The starting design was an antibody Fv modelled against a nonstructural protein from Microviridae. Its heavy chain (HC) sat mainly on a target helix, and its light chain (LC) lay along a neighbouring loop and strand.

Target sequence: MIYNFYSVRDQLVGFMTPVLEVNDSVAVRNFTHAVKNKDSLMYSHSKYYDLYRIGVFDSDTGKIDSVLPDLICSGSSVLIDKE

Starting design: VH: EVQLVQSGAEVKKPGESLKISCQAFGYTFTDSGVEWIRQMPGQGLEWIGLIYPEASHANYNENFKGQATLSADKSSSTAYLQWSSLKASDTAMYFCARKDEEIPTSLILEYWGQGTMVTVSS VL: DVVMTQTPLSLPVTPGEPASISCTSGQSEDEELSRNRLHWYLQKPGQSPKLLIYKASKRASGVPDRFSGSGSGTDFTLKISRVEAEDVGVYFCSQALNTLLTFGQGTKLEIK

Modelled complex:
Amino acid sequence: MIYNFYSVRDQLVGFMTPVLEVNDSVAVRNFTHAVKNKDSLMYSHSKYYDLYRIGVFDSDTGKIDSVLPDLICSGSSVLIDKE
Amino acid sequence: EVQLVQSGAEVKKPGESLKISCQAFGYTFTDSGVEWIRQMPGQGLEWIGLIYPEASHANYNENFKGQATLSADKSSSTAYLQWSSLKASDTAMYFCARKDEEIPTSLILEYWGQGTMVTVSS
Amino acid sequence: DVVMTQTPLSLPVTPGEPASISCTSGQSEDEELSRNRLHWYLQKPGQSPKLLIYKASKRASGVPDRFSGSGSGTDFTLKISRVEAEDVGVYFCSQALNTLLTFGQGTKLEIK
């Protein structure tokens, strides 16, 4: 099965620990949920956090391939429609 | 078997609002984003935005922010494009297309709706 | 900011002759990403656009082998080895990068 690696990039620090998700839709759901969590830095500082796709994982072979980071969802776009 | 079926053609007057639908068949609606693209008569393709139904989150072309609103209804597997305060220049064919998420880095649009013609005239 | 430039915009062709369409991307730094996100669509008269070539050079399902794509960096080319009457329509290149989907202006292929 093919998974994607996703990482939230903090503009001041760099790419955070990546996670595997099956597709962009799930990754965006999880990221937007985290940004909307009022107890998190992502809520108070959302414009510094962006979701990127950075790799591919094949669970049948164990093969990992990096991809050039591609922006999927900006933190600033999540809270524009609210607040 | 993937199919996107759009609502029928509409004739509108300036100042009216628009809501067109794109119903998805043959795949799990929440697994893919839905792109919206328009084409003015005799002109090229303009990207409007992308809705992720699972997240209820949309990315917009900056040129259409404030005019276009994208939404999705998971229970009916239907994406919607709403357009406020139509102008004659909004006369166009409006398409939906499924964002590919099986070929990890491609972002191809293999499946398109049939299009919805919207005519805005006085 | 990404601007896609197609040439020519109008392409009259005699059946059986070759045709070539160029697309220039406004991004030059990420050669692999640019190529992986560069796709060609054909919109036949009265129809929705249909995927023709993806990742610059791969033919979509059911696309005849007279269609080929190539390119690197910012410059990409779609070639038709022998144009047939059914190839009439508007050809668009596209690029999807960093939440933006961008199309070239379109090349209208017509039979002369």

Numbering is sequential along each chain rather than by an antibody scheme, and residues without an HC or LC label are the target's. All structures and changes in binding described here were computed, not measured.

HC Tyr52, Glu54, Ala55 and Glu101 met the stretch from Asn23 to Arg29, and HC Lys99 formed a salt bridge with Asp24. LC Arg37 paired with Asp70, while LC Asn98 and Thr99 hydrogen-bonded to the backbone of Leu71. Each mutant was compared with the incumbent, the best design up to that point.

The first mutant, HC glutamate 54 to aspartate with HC histidine 57 to phenylalanine, was checked in silico and looked like a downgrade. The shorter acid kept its salt bridge to Arg29. Phenylalanine touched the same residues as histidine (Val28, Thr32, Cys73, Ser77 and Val78) but could not hydrogen-bond to Ser77. That loss may have mattered, though the swaps were not separated, and new contacts from HC Ile103 to the target's N-terminus did not compensate.

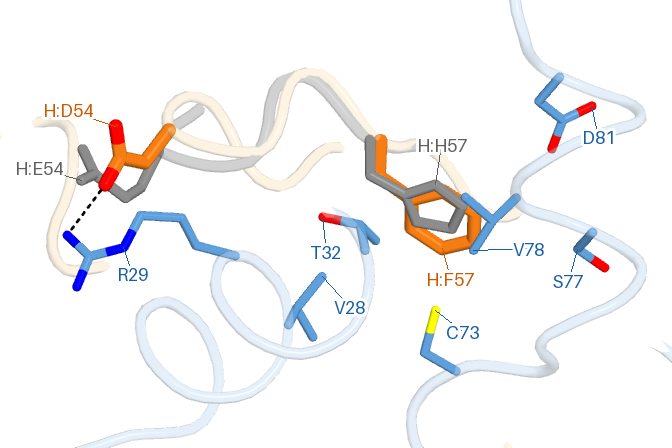
HC histidine 57 to phenylalanine and HC glutamate 54 to aspartate near Arg29, Thr32 and Ser77, with old side chains gray, new ones orange and target residues blue. Dashes in these pictures mark polar contacts in a single prediction; some don't hold up in repeat predictions, and the text doesn't count them.

The predicted outcome of HC serine 32 to proline with HC lysine 99 to arginine was a less stable complex. Arginine kept the positive charge yet only grazed Asp24, where lysine had made a salt bridge. Proline gave up a faint contact with Ser25, and HC Glu101 lost part of its hold on Asn23 and Asp24. Charge alone evidently did not guarantee the pairing.

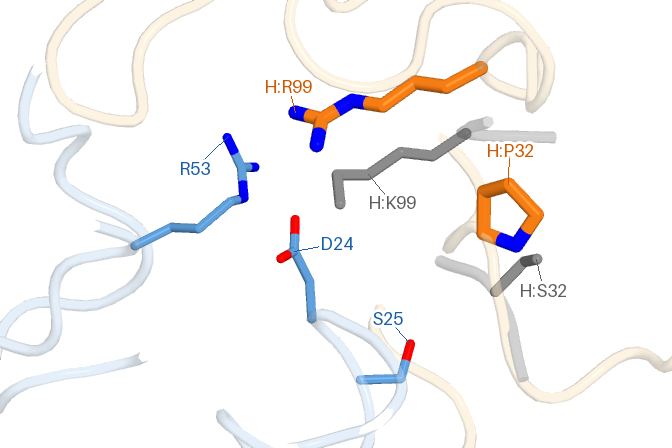
HC lysine 99 to arginine and HC serine 32 to proline near Asp24, Ser25 and Arg53.

When it came to HC serine 32 to glycine with HC tyrosine 52 to arginine, predicted binding got far worse. The tyrosine had rested against Asp24, Ser25 and Val28. The mutant could not be placed reliably, so its contacts were unknown. Trading a flat ring for a flexible cation, while loosening a nearby loop with glycine, plausibly removed support for the helix.

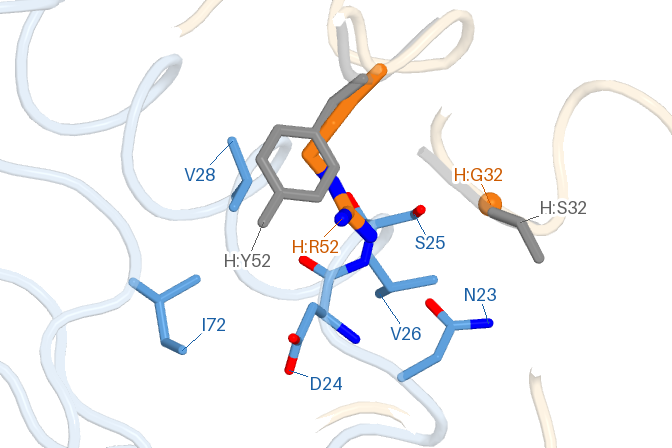
HC tyrosine 52 to arginine and HC serine 32 to glycine, laid onto the earlier design's pose beside Asp24, Ser25 and Val28.

Modelled next was HC leucine 107 to isoleucine with LC asparagine 98 to tyrosine, and it appeared to impair binding severely. Tyrosine still touched Leu71 and bonded to Asp70 through its backbone, but the amide's hydrogen bond to the Leu71 backbone was gone. Isoleucine lost leucine's marginal contacts with Asp24, Arg53 and Asp70, and HC Glu101 stopped bonding to Ser25. The damage may therefore have involved both chains.

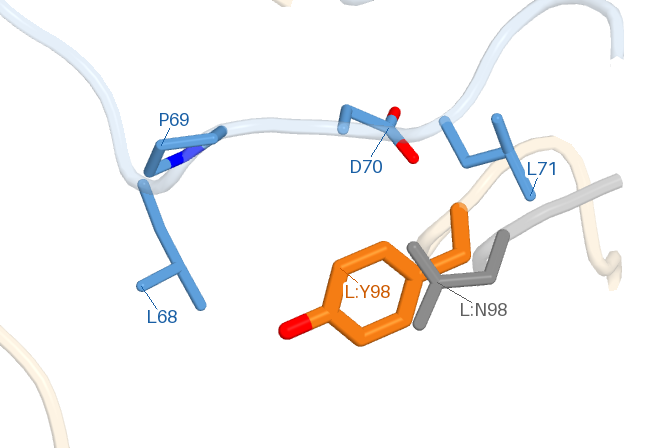
LC asparagine 98 to tyrosine near Asp70 and Leu71.

LC aspartate 30 to serine with LC asparagine 98 to glycine appeared to impair modelled binding. Serine merely brushed Leu68, where aspartate had packed. Glycine lost the hydrogen bonds to Asp70 and Leu71, and neighbouring LC Thr99 lost its backbone pairing with Leu71. The likely problem was that nothing replaced those bonds to the strand.

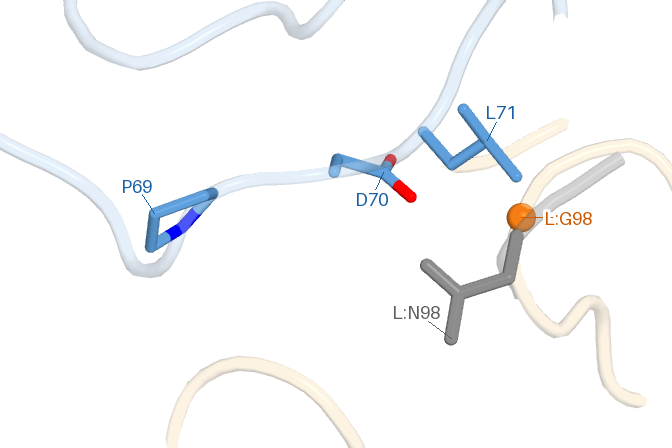
LC asparagine 98 to glycine near Pro69, Asp70 and Leu71.

Predicted affinity for HC glutamate 101 to isoleucine with LC leucine 33 to phenylalanine was compromised. Phenylalanine sat on Leu68 as leucine had, whereas isoleucine made no lasting contact. The glutamate had hydrogen-bonded to Ser25 and to the backbone of Asp24 and Ser25. Acids often suit the exposed amides at the start of a helix, which may have outweighed repulsion from Asp24.

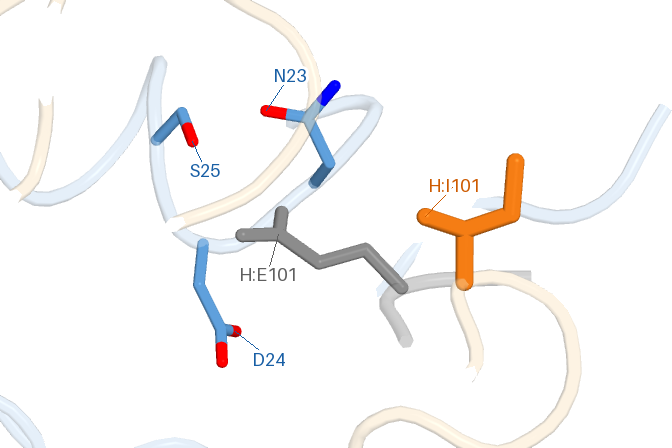
HC glutamate 101 to isoleucine near Asn23, Asp24 and Ser25.

Checked computationally, HC aspartate 31 to serine with HC glutamate 101 to proline looked like a major downgrade. Proline supplied none of the glutamate's contacts, and serine leaned on Asn23 without the earlier backbone bonds to Asn23 and Ser25. The Fv also shifted, and HC Asn59 lost its bond to Ile72. Losing neighbouring polar anchors together may have let it slide.

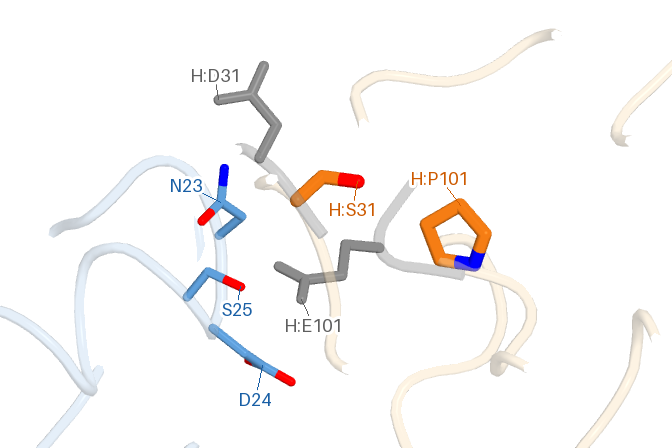
HC glutamate 101 to proline and HC aspartate 31 to serine near Asn23, Asp24 and Ser25.

The computed outcome of HC glutamate 54 to leucine with LC lysine 58 to asparagine was a more stable complex. Leucine gave up the salt bridge to Arg29 but still lay against that residue, and it reached Ser25 and Val26 too. LC Leu97 also settled onto Asp70. LC position 58 had no persistent contact before or after, so broader nonpolar coverage of the helix was the likelier explanation. Both swaps were carried forward.

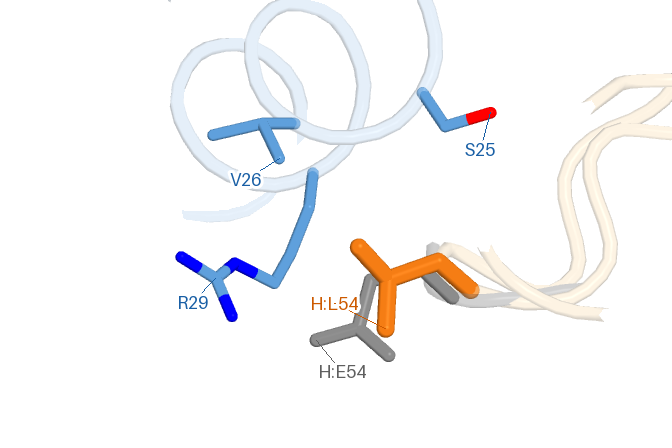
HC glutamate 54 to leucine near Ser25, Val26 and Arg29.

As for HC leucine 54 back to glutamate with LC arginine 37 to leucine, predicted binding got worse. The Arg29 salt bridge returned at the expense of the Ser25 and Val26 contacts. Meanwhile, LC Leu37 could not pair with Asp70 and only skimmed Leu68. This fitted a preference for leucine at HC position 54, although losing the Asp70 bridge could also have explained it.

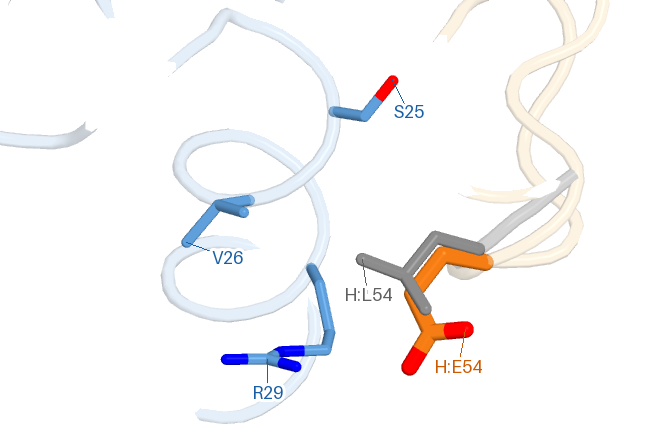
HC leucine 54 to glutamate near Ser25, Val26 and Arg29.

The next model carried HC alanine 55 to leucine with LC aspartate 30 to threonine, and binding was predicted to suffer badly. Alanine had fitted against Val28 and Arg29, while the aspartate by then hardly reached Leu68. No trustworthy pose emerged, so crowding of the helix by the larger leucine remained only a reasonable guess.

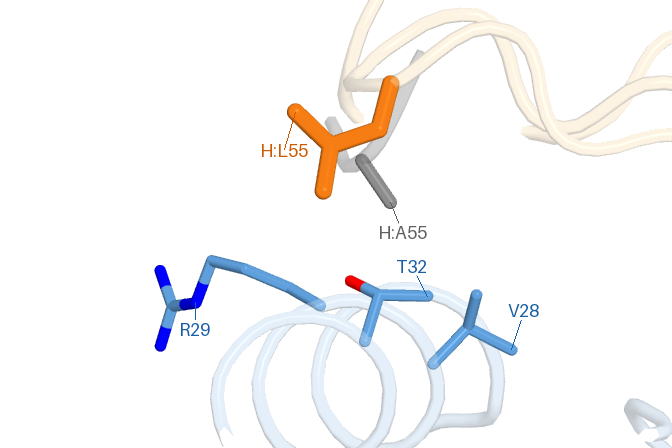
HC alanine 55 to leucine near Val28, Arg29 and Thr32.

Together, HC histidine 57 to asparagine, HC glutamate 101 to serine and HC threonine 105 to isoleucine appeared to impair computed binding greatly. The swaps removed the ring that lay among Val28, Thr32 and Val78, shortened a side chain touching Asp24, and enlarged one at the edge of Val56 and Val67. The resulting complex was too uncertain to show which change mattered.

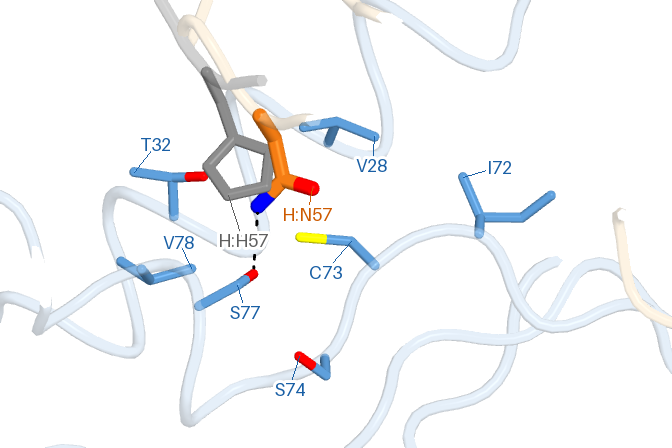
HC histidine 57 to asparagine near Val28, Thr32, Ser77 and Val78.

Expected affinity for HC lysine 99 to leucine with LC leucine 97 to glycine was severely compromised. Lysine had paired with Asp24, and the LC leucine had covered Asp70. Again there was no dependable pose. Leucine cannot form a salt bridge, so the result agreed with the arginine mutant in suggesting that the Asp24 pairing was valuable, even with Arg53 close by.

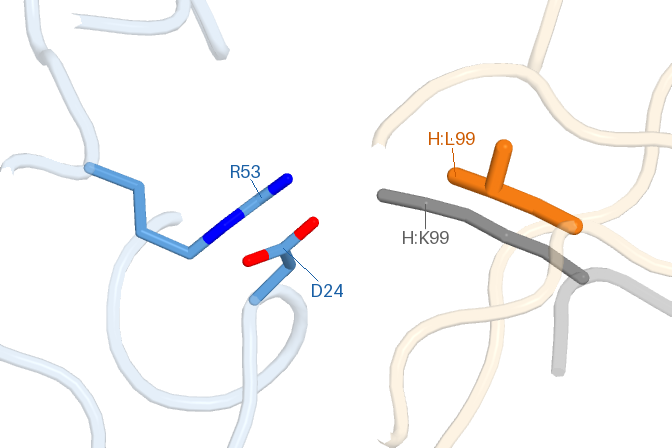
HC lysine 99 to leucine near Asp24 and Arg53.

In silico, LC alanine 96 to lysine, LC asparagine 98 to glycine and LC threonine 99 to methionine together looked like an upgrade. Where alanine had made no regular contact, lysine formed a salt bridge with Asp70 and a hydrogen bond to the Leu71 backbone. Methionine lacked threonine's backbone bond but extended the packing from Leu71 and Ile72 to Cys73. Glycine again shed asparagine's bonds, but this time the lysine seemed to take over holding the strand. Elsewhere, HC Ser32 gained a bond to Ser25 and LC Arg37 one to Pro69, while HC Glu101 let go of Asp24. This mutant became the incumbent.

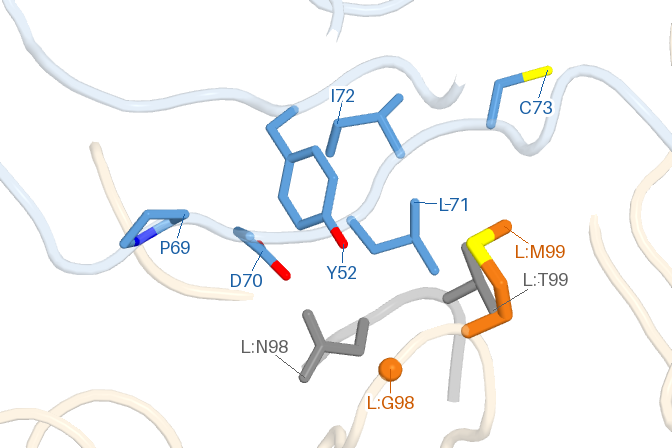
LC threonine 99 to methionine and LC asparagine 98 to glycine near Asp70, Leu71, Ile72 and Cys73.

The predicted outcome of HC asparagine 59 to serine with LC glycine 98 to aspartate was an essentially unchanged complex stability. Serine lost the hydrogen bond to the Ile72 backbone and only grazed Ser77. Aspartate added packing against Leu71, while LC Met99 slipped off Cys73. Gains and losses may have cancelled, and the incumbent stayed.

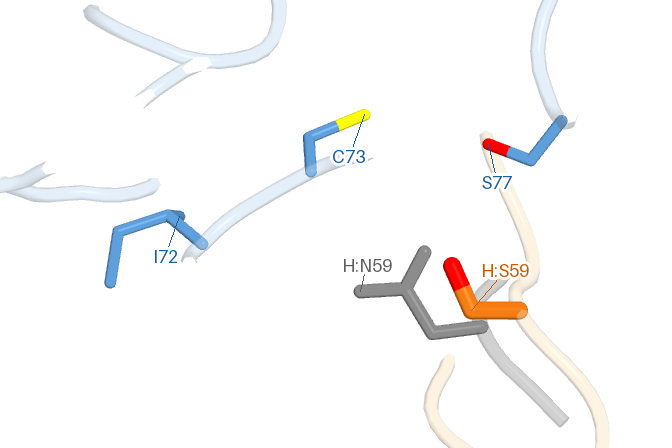
HC asparagine 59 to serine near Ile72, Cys73 and Ser77.

When it came to HC asparagine 59 to isoleucine with LC asparagine 36 to aspartate, predicted binding got better. Isoleucine exchanged the Ile72 backbone bond for nonpolar contact with Cys73. HC Tyr52 picked up that backbone bond while leaving Asp24 and Ser25, and HC Ala55 left Val28. LC Asp36 rested on Leu68, where asparagine had had no stable contact. Either swap could have supplied the gain, and both were kept.

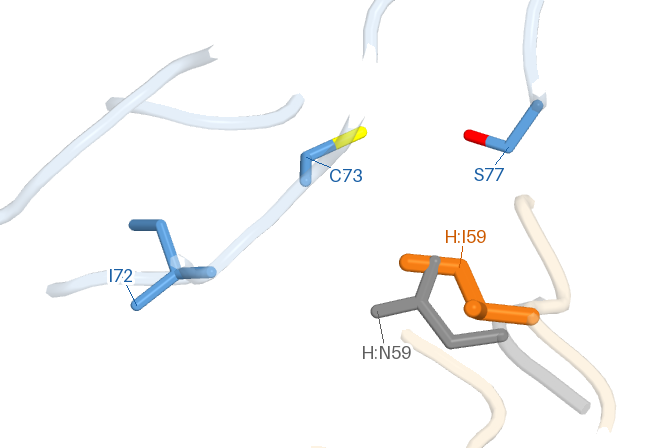
HC asparagine 59 to isoleucine near Ile72, Cys73 and Ser77.

That mutant was the best overall and was predicted to bind far better than the start, with a confidently modelled interface. It carried HC Leu54 and Ile59, together with LC Asp36, Asn58, Lys96, Gly98 and Met99.

Final design: VH: EVQLVQSGAEVKKPGESLKISCQAFGYTFTDSGVEWIRQMPGQGLEWIGLIYPLASHAIYNENFKGQATLSADKSSSTAYLQWSSLKASDTAMYFCARKDEEIPTSLILEYWGQGTMVTVSS VL: DVVMTQTPLSLPVTPGEPASISCTSGQSEDEELSRDRLHWYLQKPGQSPKLLIYKASNRASGVPDRFSGSGSGTDFTLKISRVEAEDVGVYFCSQKLGMLLTFGQGTKLEIK

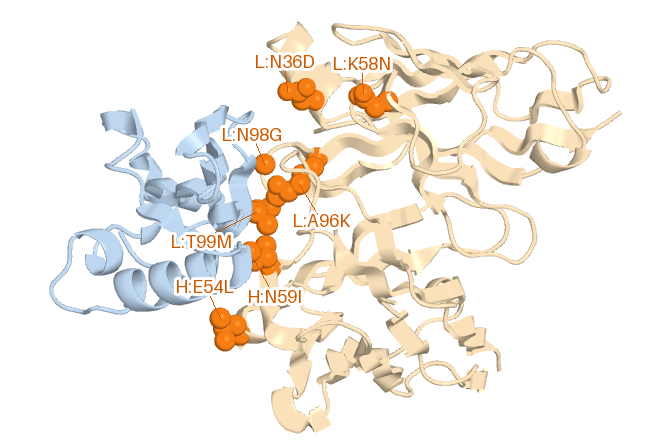
The whole final complex, with the target pale blue, the binder pale orange and side chains that differ from the start as orange spheres.

On the target's helix, the predictions favored close packing with polar anchors at one end. That meant tyrosine at HC position 52, leucine rather than an acid at HC 54, a small alanine at HC 55, and histidine at HC 57, where the ring could both pack and bond to Ser77. HC Lys99 paired with Asp24, and the backbone of HC residues 30 to 32 held Ser25. Along the loop and strand, they favored a cation reaching Asp70 and the Leu71 backbone (LC Lys96), nonpolar side chains over Leu71 to Cys73 (LC Met99 and HC Ile59), and cover for Leu68 (LC Leu33 and Asp36).

The predictions argued against adding bulk at HC 55, replacing HC Tyr52, His57 or Lys99, or giving up bonds to the strand without a substitute. Every mutant replacing HC Glu101 also fared worse, although its contacts had faded by the final design. Since all swaps came in combinations, these preferences at single positions remained inferences.